Side-chain replacements in a nanobody against a Microvirga TonB-like protein

A threonine in a loop just beyond a helix marked the site studied on the target, a TonB-like protein from Microvirga. The site also took in a second helix and a loop near the amino terminus. All structures and binding outcomes described here were computed, and none came from an experiment.

Target sequence: MKQLAFGLTAVLLASTAAVAQQAPVGPPVNTLQEMGTALWSCWTPPPDTQNFQVTIRFSLKRSGEVLGKPMITYSTFNGTDEEQRIIMDRILASLDACTPVNLTPALGGAVAGRMLIMTFTSPSTKA

Starting nanobody sequence: DVQLQASGGGSVQAGGSLRLSCVASQNISSFYVLGWYRQVPGSQRERVALIIGDKTKYAGSVEGRFTISRDNAKNSIYLQMNNLKPEDSAVYYCRAKLSPAYWGQGTQVTVSS

Structure prediction before any mutation:
Amino acid sequence: MKQLAFGLTAVLLASTAAVAQQAPVGPPVNTLQEMGTALWSCWTPPPDTQNFQVTIRFSLKRSGEVLGKPMITYSTFNGTDEEQRIIMDRILASLDACTPVNLTPALGGAVAGRMLIMTFTSPSTKA
Amino acid sequence: DVQLQASGGGSVQAGGSLRLSCVASQNISSFYVLGWYRQVPGSQRERVALIIGDKTKYAGSVEGRFTISRDNAKNSIYLQMNNLKPEDSAVYYCRAKLSPAYWGQGTQVTVSS
């Protein structure tokens, strides 16, 4: 009687570790409020006292990286073309500096590809 | 166009210190973003330390050991690296601005055990 040994060939699934673009910024966040706080932490209002609001629309990947190109949807900023460009560059730089957001898997799944809105403000002239 | 010249790399034993410097070809006092990145062969360049506005941000692996600073009078950006580890070995690149980004030519840091 021949014993048939079933050799289980273990197929080692080489997990292709996703090439990490950049480690996530800061501690894990699990709520929309915590995510907003994390994203805001890189914003420095300009030193002048002009009161303004600029709202951008953007999306995140599940990884917390920015998906696509952020767009201005509302602005009360009143200035020259160069001043507007400087403010926009600062807003985009601040968003870049705090992404990838360190999303928990649950929050990453919930927000991935969704339209997000942030309003960047300057401080008032009053303390 | 901004030209950045990085220097200060070298070989050091684990636990040692190095100070990287990056000199810009123009005044940096108005730059909102300045940073240091590093790259090992076969990997993507990773952000190590960043000055953004009045804030600094660090990769978790270097926080508490590395310090980014700027000297606007000298148009220079620095990275003080203390308590160096073998995993800190890389080519270090300074960066200015985000769009377009300007990069230094890189300086090699080698940490032996």
């Amino acid at each position: 009687m021949k014993q048939l040994a079933f050799g289980l060939t273990a197929v080692l699934l080489a997990s292709t570790a996703a090439v990490a673009q950049q480690a996530p910024v800061g501690p894990p966040v699990n709520t929309l409020q915590e995510m907003g706080t994390a994203l805001w932490s890189c914003w420095t209002p300009p030193p002048d006292t002009q009161n303004f609001q600029v709202t951008i629309r953007f999306s995140l990947k599940r990884s917390g990286e920015v998906l696509g190109k952020p767009m201005i949807t509302y602005s009360t900023f009143n200035g020259t073309d160069e001043e507007q460009r400087i403010i926009m560059d600062r807003i985009l730089a601040s968003l870049d500096a705090c992404t990838p957001v360190n999303l928990t898997p649950a929050l990453g799944g919930a927000v991935a590809g969704r339209m997000l809105i942030m309003t960047f403000t300057s401080p008032s002239t009053k303390a | 166009d901004v030209q950045l010249q990085a220097s200060g790399g070298g070989s050091v034993q684990a636990g040692g210190s190095l100070r990287l410097s990056c000199v810009a070809s123009q005044n940096i006092s108005s730059f909102y973003v300045l940073g240091w990145y590093r790259q090992v062969p076969g990997s993507q360049r990773e952000r190590v330390a960043l000055i953004i506005g009045d804030k600094t941000k660090y990769a978790g692996s270097v926080e508490g050991r590395f310090t980014i600073s700027r000297d606007n009078a000298k148009n220079s950006i620095y990275l003080q690296m203390n308590n160096l580890k073998p995993e800190d070995s890389a080519v270090y690149y300074c960066r200015a601005k985000l769009s377009p980004a300007y990069w230094g030519q890189g300086t090699q840091v080698t940490v032996s055990s």

Residues were numbered sequentially along each chain, without an antibody numbering scheme. Each design was made from the template, the best nanobody up to that point, and compared with it.

The first design combined I52L in CDR2 with R95W in CDR3. Binder Ile52 had packed against target Ala93, Ser94 and Ala97, while Arg95 had no steady contact. There was reason to expect weaker binding, and the template was kept. The pose shifted, bringing Leu52 to target Cys42 and Thr44, while Trp95 only grazed Ala97. Binder Tyr32 lost its hydrogen bond to target Ser94, possibly part of the cost.

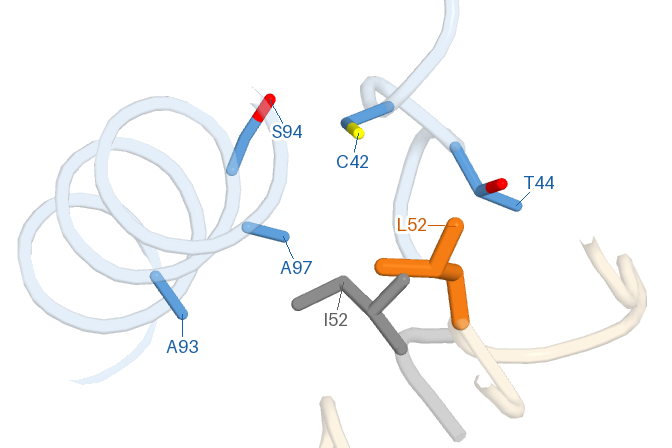
I52L is shown with the old side chain in gray, the new one in orange, and target Cys42, Thr44, Ala93, Ser94 and Ala97 in blue. In every panel, a dashed line is a polar contact in that particular model; the discussion ignores those that don't recur across predictions.

Y32E in CDR1 was joined by D54N and K55V in CDR2. All three original residues had hydrogen-bonded to target Thr44, and Tyr32 also reached target Arg90, Ala93 and Ser94. Judged against the template, the predicted hold was far looser. No reliable pose emerged, perhaps because so much of the network around Thr44 was disturbed at once.

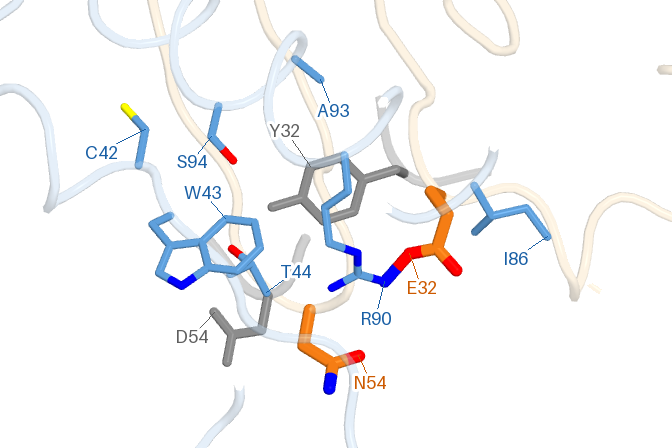
Y32E and D54N are shown near target Thr44, Arg90, Ala93 and Ser94.

Another design carried Y32L, G53D and L98T. Beside the bridging Tyr32, binder Gly53 had brushed target Thr44, and Leu98 in CDR3 had rested on target Ala93. The computed outlook for binding was strongly negative. The nanobody could not be placed with confidence, although leucine's lack of a ring and hydroxyl offered one possible explanation.

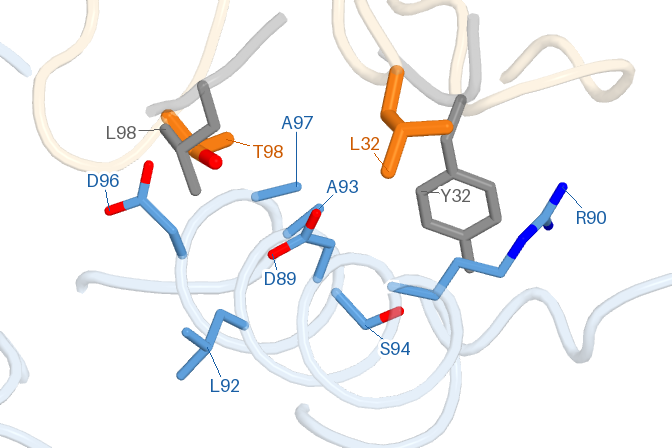
Y32L and L98T are shown near target Asp89, Arg90, Ala93 and Ser94.

I52L was paired with K57E in CDR2. Binder Ile52 had lain along the target's second helix, and Lys57 had hydrogen-bonded to target Ser41 and packed against Cys42. The prediction called for much weaker binding. No dependable pose was found, but glutamate would both shorten the side chain and remove its hydrogen-bond donor.

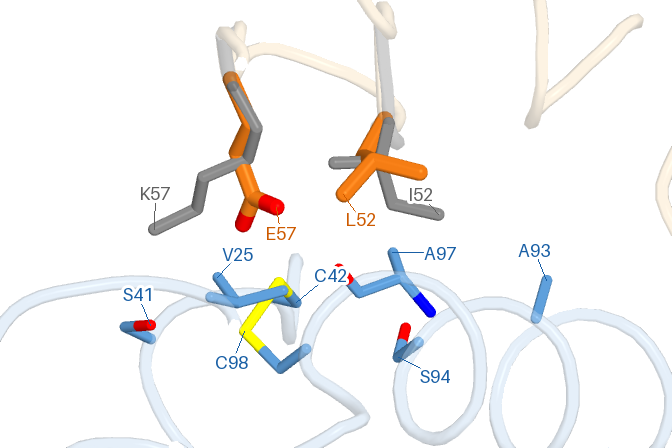
I52L and K57E are overlaid on the earlier pose near target Ser41, Cys42, Ala93 and Ala97.

Y32W and G53N replaced two binder residues that touched target Thr44, the tyrosine closely and the glycine marginally. Binding was expected to weaken greatly. The pose was uncertain, and enlarging both residues may have crowded this part of the interface.

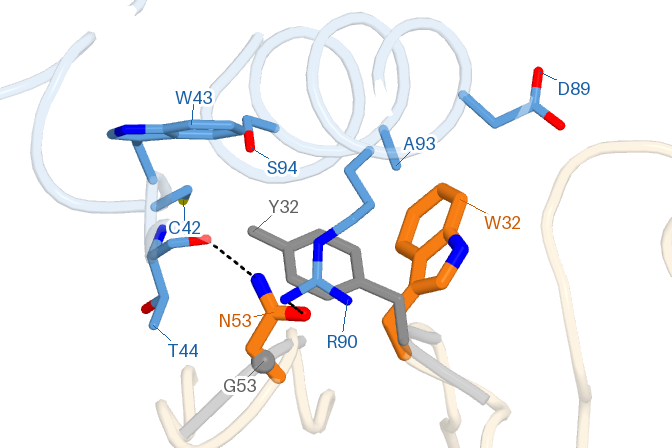
Y32W and G53N are shown near target Thr44, Arg90, Ala93 and Ser94.

I52L, G53A and K57R were conservative CDR2 replacements at positions facing target Ala93, Thr44 and Ser41, respectively. Relative to the template, the modelled grip was looser. Leu52 packed against target Cys42 and Ala97, and Ala53 against Thr44, but Arg57 made only glancing contacts and no hydrogen bond to Ser41. Binder Tyr32 also stopped packing against Thr44, suggesting that shape mattered here as well as chemical class.

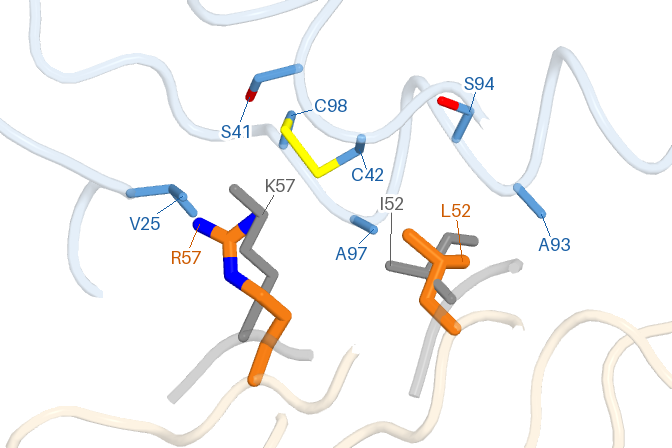
I52L and K57R are shown near target Ser41, Cys42, Ala93 and Ala97.

L50V and K57I altered CDR2 where Leu50 had touched target Ala97 and Lys57 had engaged target Ser41 and Cys42. The predicted outlook was markedly unfavorable, and no pose was trustworthy. Isoleucine could not hydrogen-bond to Ser41 through its side chain, and valine may have been too short to reach Ala97.

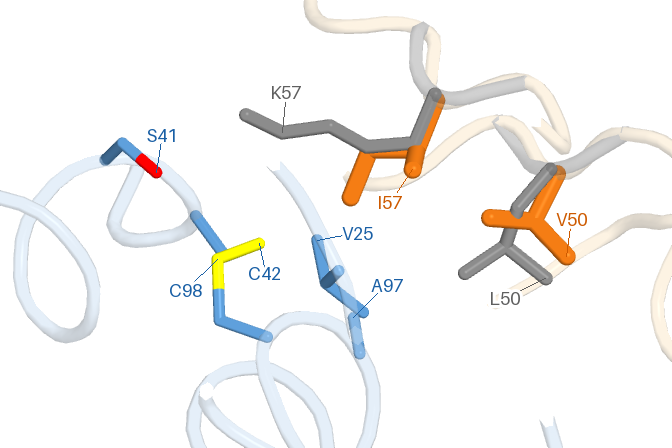
K57I and L50V are overlaid on the earlier pose near target Ser41, Cys42 and Ala97.

K55Q was combined with R95Y. Binder Lys55 had packed against target Ser41 and Cys42 and hydrogen-bonded to Thr44 and the Trp43 backbone, whereas Arg95 had no lasting partner. The computed call was a large drop in binding. Gln55 merely skimmed Ser41, Tyr95 found no partner, and binder Tyr32 and Ile52 both lost contacts. The contacts did not reveal which replacement was responsible.

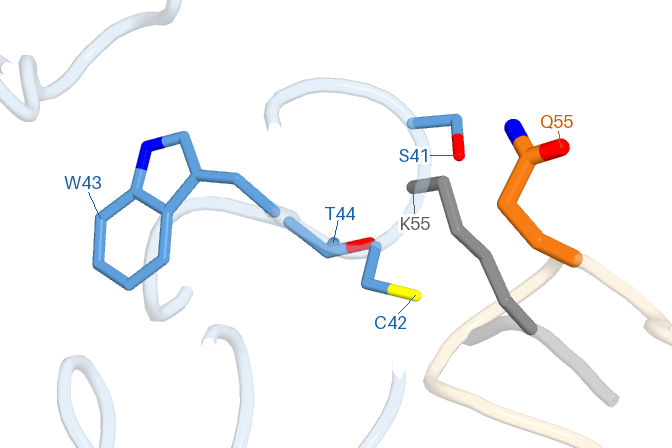
K55Q is shown beside target Ser41, Cys42, Trp43 and Thr44.

Y32E and L98H changed two binder residues that had shared target Ala93, with Tyr32 also bonding to Thr44 and Ser94. There were grounds to expect weaker binding. Glu32 formed a salt bridge with target Arg90, and binder His98 and Ser99 hydrogen-bonded to target Asp89. These gains apparently did not offset the loss of the tyrosine's bonds and of two from CDR2 to target Trp43 and Thr44.

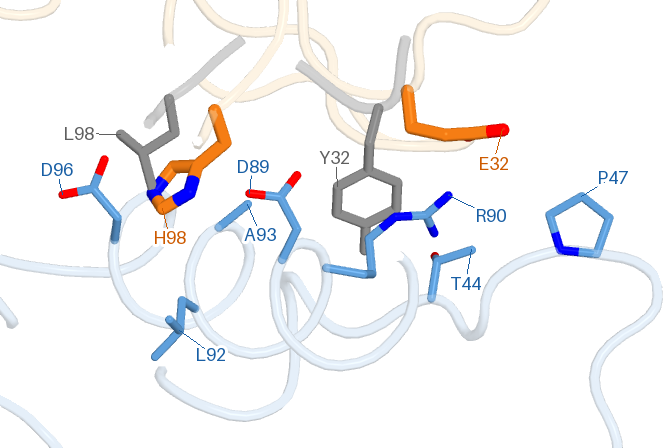
Y32E and L98H are shown near target Thr44, Asp89, Arg90 and Ala93.

Y32I and I52N replaced two binder residues that both contacted target Ala93 and Ser94. Compared with the template, the predicted hold was much looser. No convincing pose resulted. Isoleucine lacked the tyrosine hydroxyl, and a polar asparagine probably suited the target's alanine-rich helix face poorly.

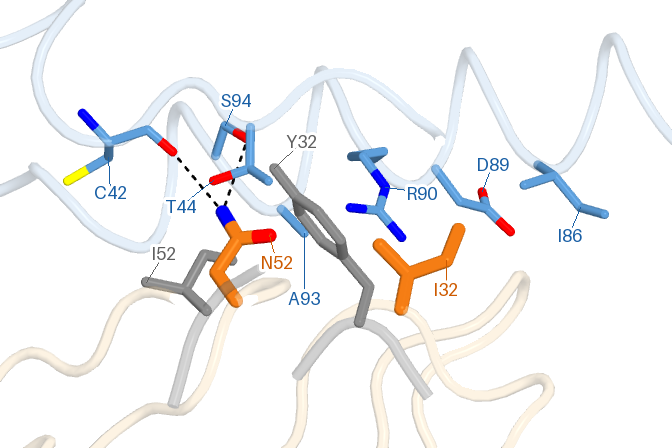
I52N and Y32I are shown near target Cys42, Thr44, Ala93 and Ser94.

L50I and L98M replaced the binder leucines resting on target Ala97 and Ala93, respectively. The modelled binding outlook was positive, and this design became the template. Ile50 lightly touched target Cys42 and Ala97, while Met98 stayed on Ala93. Binder Tyr32 gained a hydrogen bond to the Cys42 backbone, and framework Tyr37 and Gln44 packed against target Gln22, although framework Arg47 lost three hydrogen bonds. A subtle reseating may have helped, but neither replacement could be credited alone.

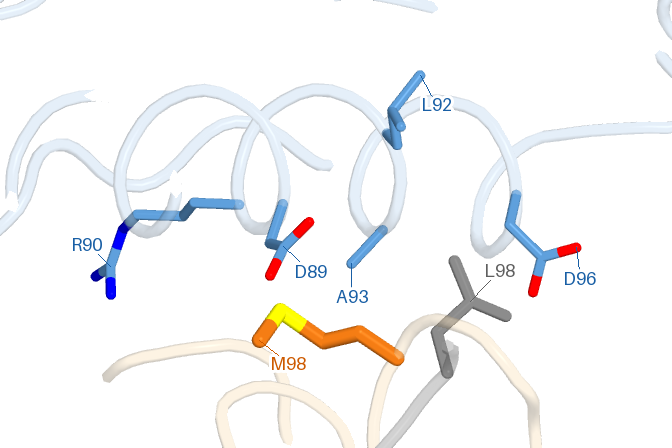
L98M is shown near target Asp89, Arg90, Leu92, Ala93 and Asp96.

On this template, D54Y and M98E replaced an aspartate that now only brushed target Thr44 and the methionine on target Ala93. The prediction put binding about level, and neither replacement was retained. Tyr54 packed against Thr44, and Glu98 lay against target Asp89 and formed a salt bridge with Arg90. The framework exchanged some contacts for others around target Gln22, so gains and losses may have cancelled.

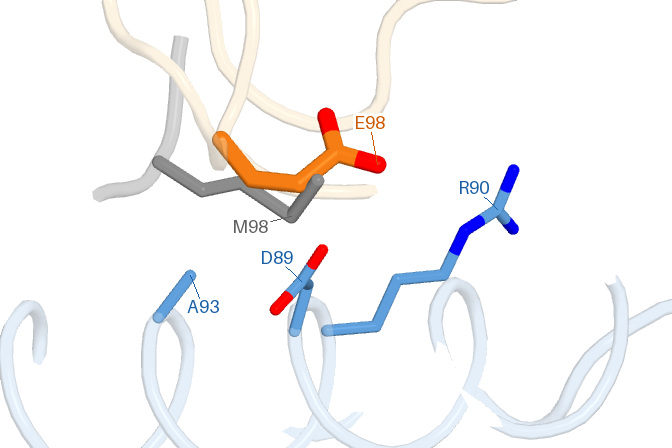
M98E is shown near target Asp89, Arg90 and Ala93.

Y32F accompanied G53F. Binder Tyr32 had been hydrogen-bonded to target Cys42, Thr44 and Ser94, and Gly53 had grazed target Thr44 and Arg90. There was reason to expect far weaker binding. Phe32 packed against target Asp89 and Ala93, and Phe53 against Arg90 and Ala93. Neither held Thr44, suggesting that ring packing could not substitute for the tyrosine's hydrogen bonds.

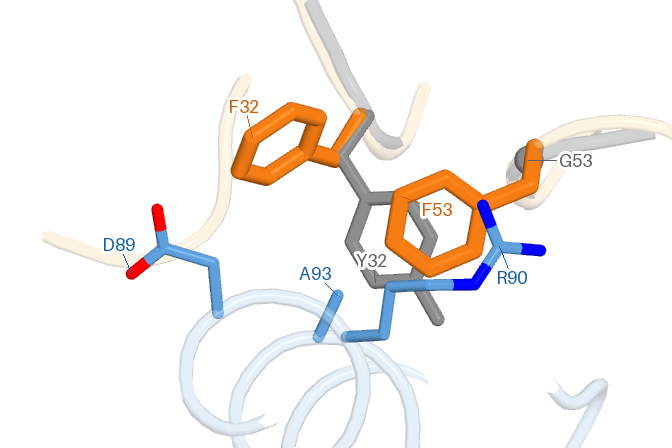
Y32F and G53F are shown near target Asp89, Arg90 and Ala93, with the old binder overlaid on the new pose.

D54E and K57E changed the binder aspartate bordering target Thr44 and the lysine bonded to target Ser41. Set against the template, the computed hold was far looser, with no credible pose. Loss of the lysine's hydrogen bond was again a plausible cause, although the longer acid at position 54 could have contributed.

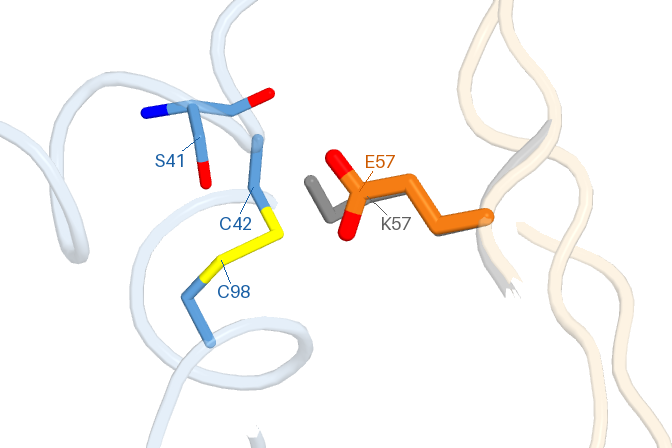
K57E is overlaid on the earlier pose near target Ser41, Cys42 and Cys98.

K55Q, M98E and S99K were introduced together. Binder Lys55 had bonded to the backbone of target Ser41 and Trp43, Met98 had touched target Ala93, and Ser99 in CDR3 had no steady contact. The predicted outlook was favorable, and all three passed into the template. Gln55 kept both backbone bonds and added one to target Thr44, while Glu98 and Lys99 packed against target Asp89. The amide's ability to donate and accept may have helped, and lysine may have eased repulsion between the acids. However, K55Q had also appeared in a much poorer design, so any benefit probably depended on context.

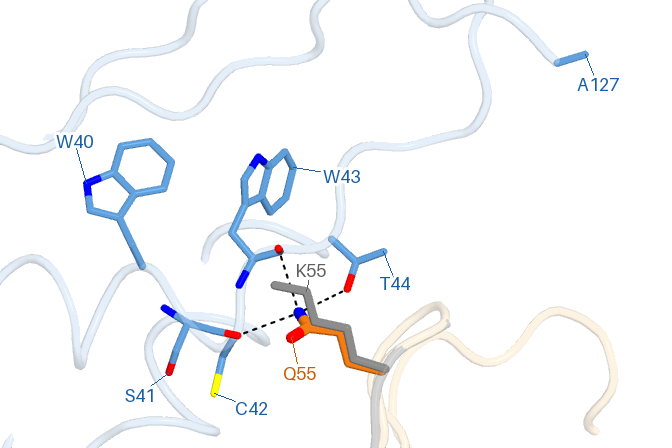
K55Q is shown near target Trp40, Ser41, Cys42, Trp43 and Thr44.

D54G and R95I replaced binder Asp54, still at the edge of target Thr44, and Arg95, which now formed a salt bridge with target Asp96. The modelled call was a decline in binding, and the template stood. Neither new residue made steady contact, and binder Tyr32, Ile52 and Lys57 each lost some packing. The missing salt bridge and a more flexible CDR2 were both possible causes.

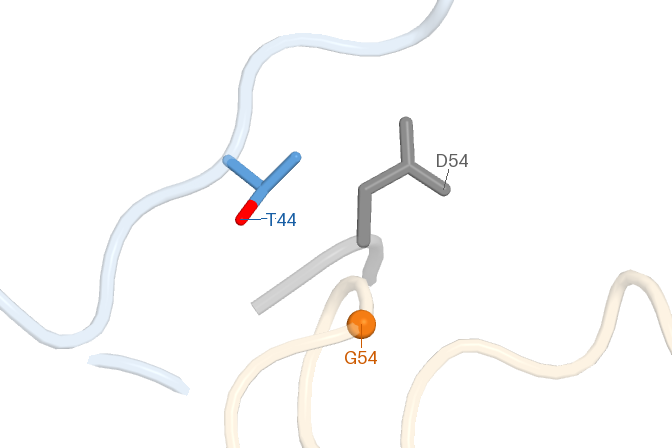
D54G is shown beside target Thr44.

The best design overall carried L50I, K55Q, L98E and S99K. It was predicted to bind far better than the starting nanobody, and its interface was modelled with confidence.

Final nanobody sequence: DVQLQASGGGSVQAGGSLRLSCVASQNISSFYVLGWYRQVPGSQRERVAIIIGDQTKYAGSVEGRFTISRDNAKNSIYLQMNNLKPEDSAVYYCRAKEKPAYWGQGTQVTVSS

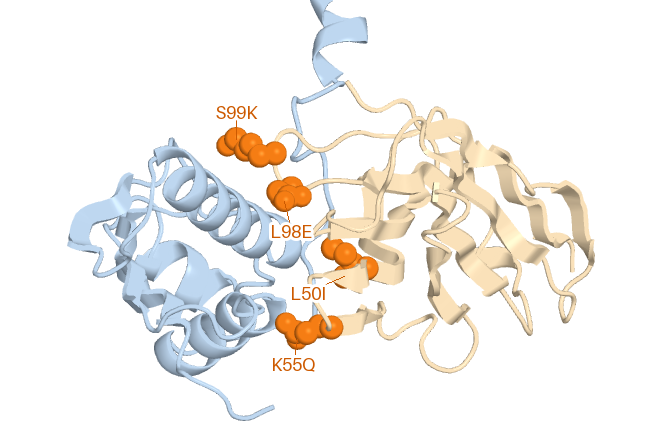
The final complex is shown with the target in pale blue, the binder in pale orange and the side chains that differ from the start as orange spheres.

The predictions favored a binder that hydrogen-bonded to the target's Ser41 to Thr44 segment while covering the helix face around Ala93. At the center were binder Tyr32, bridging target Thr44 and Ser94, and the branched, nonpolar Ile52, packed against target Cys42 and Ser94. Small Gly53, polar Gln55 and the long donor Lys57 completed that side. In CDR3, Arg95 paired with target Asp96, and the Glu98 and Lys99 pair lay on target Asp89. Framework Tyr37, Gln44 and Arg45 held the target's loop from Ala20 to Ala23. Positions 54 and 98 appeared the most tolerant. The predictions argued against replacing Tyr32, Ile52 or Lys57, enlarging Gly53, or putting a hydrophobic residue at position 95, although each of these changes was tested only alongside others.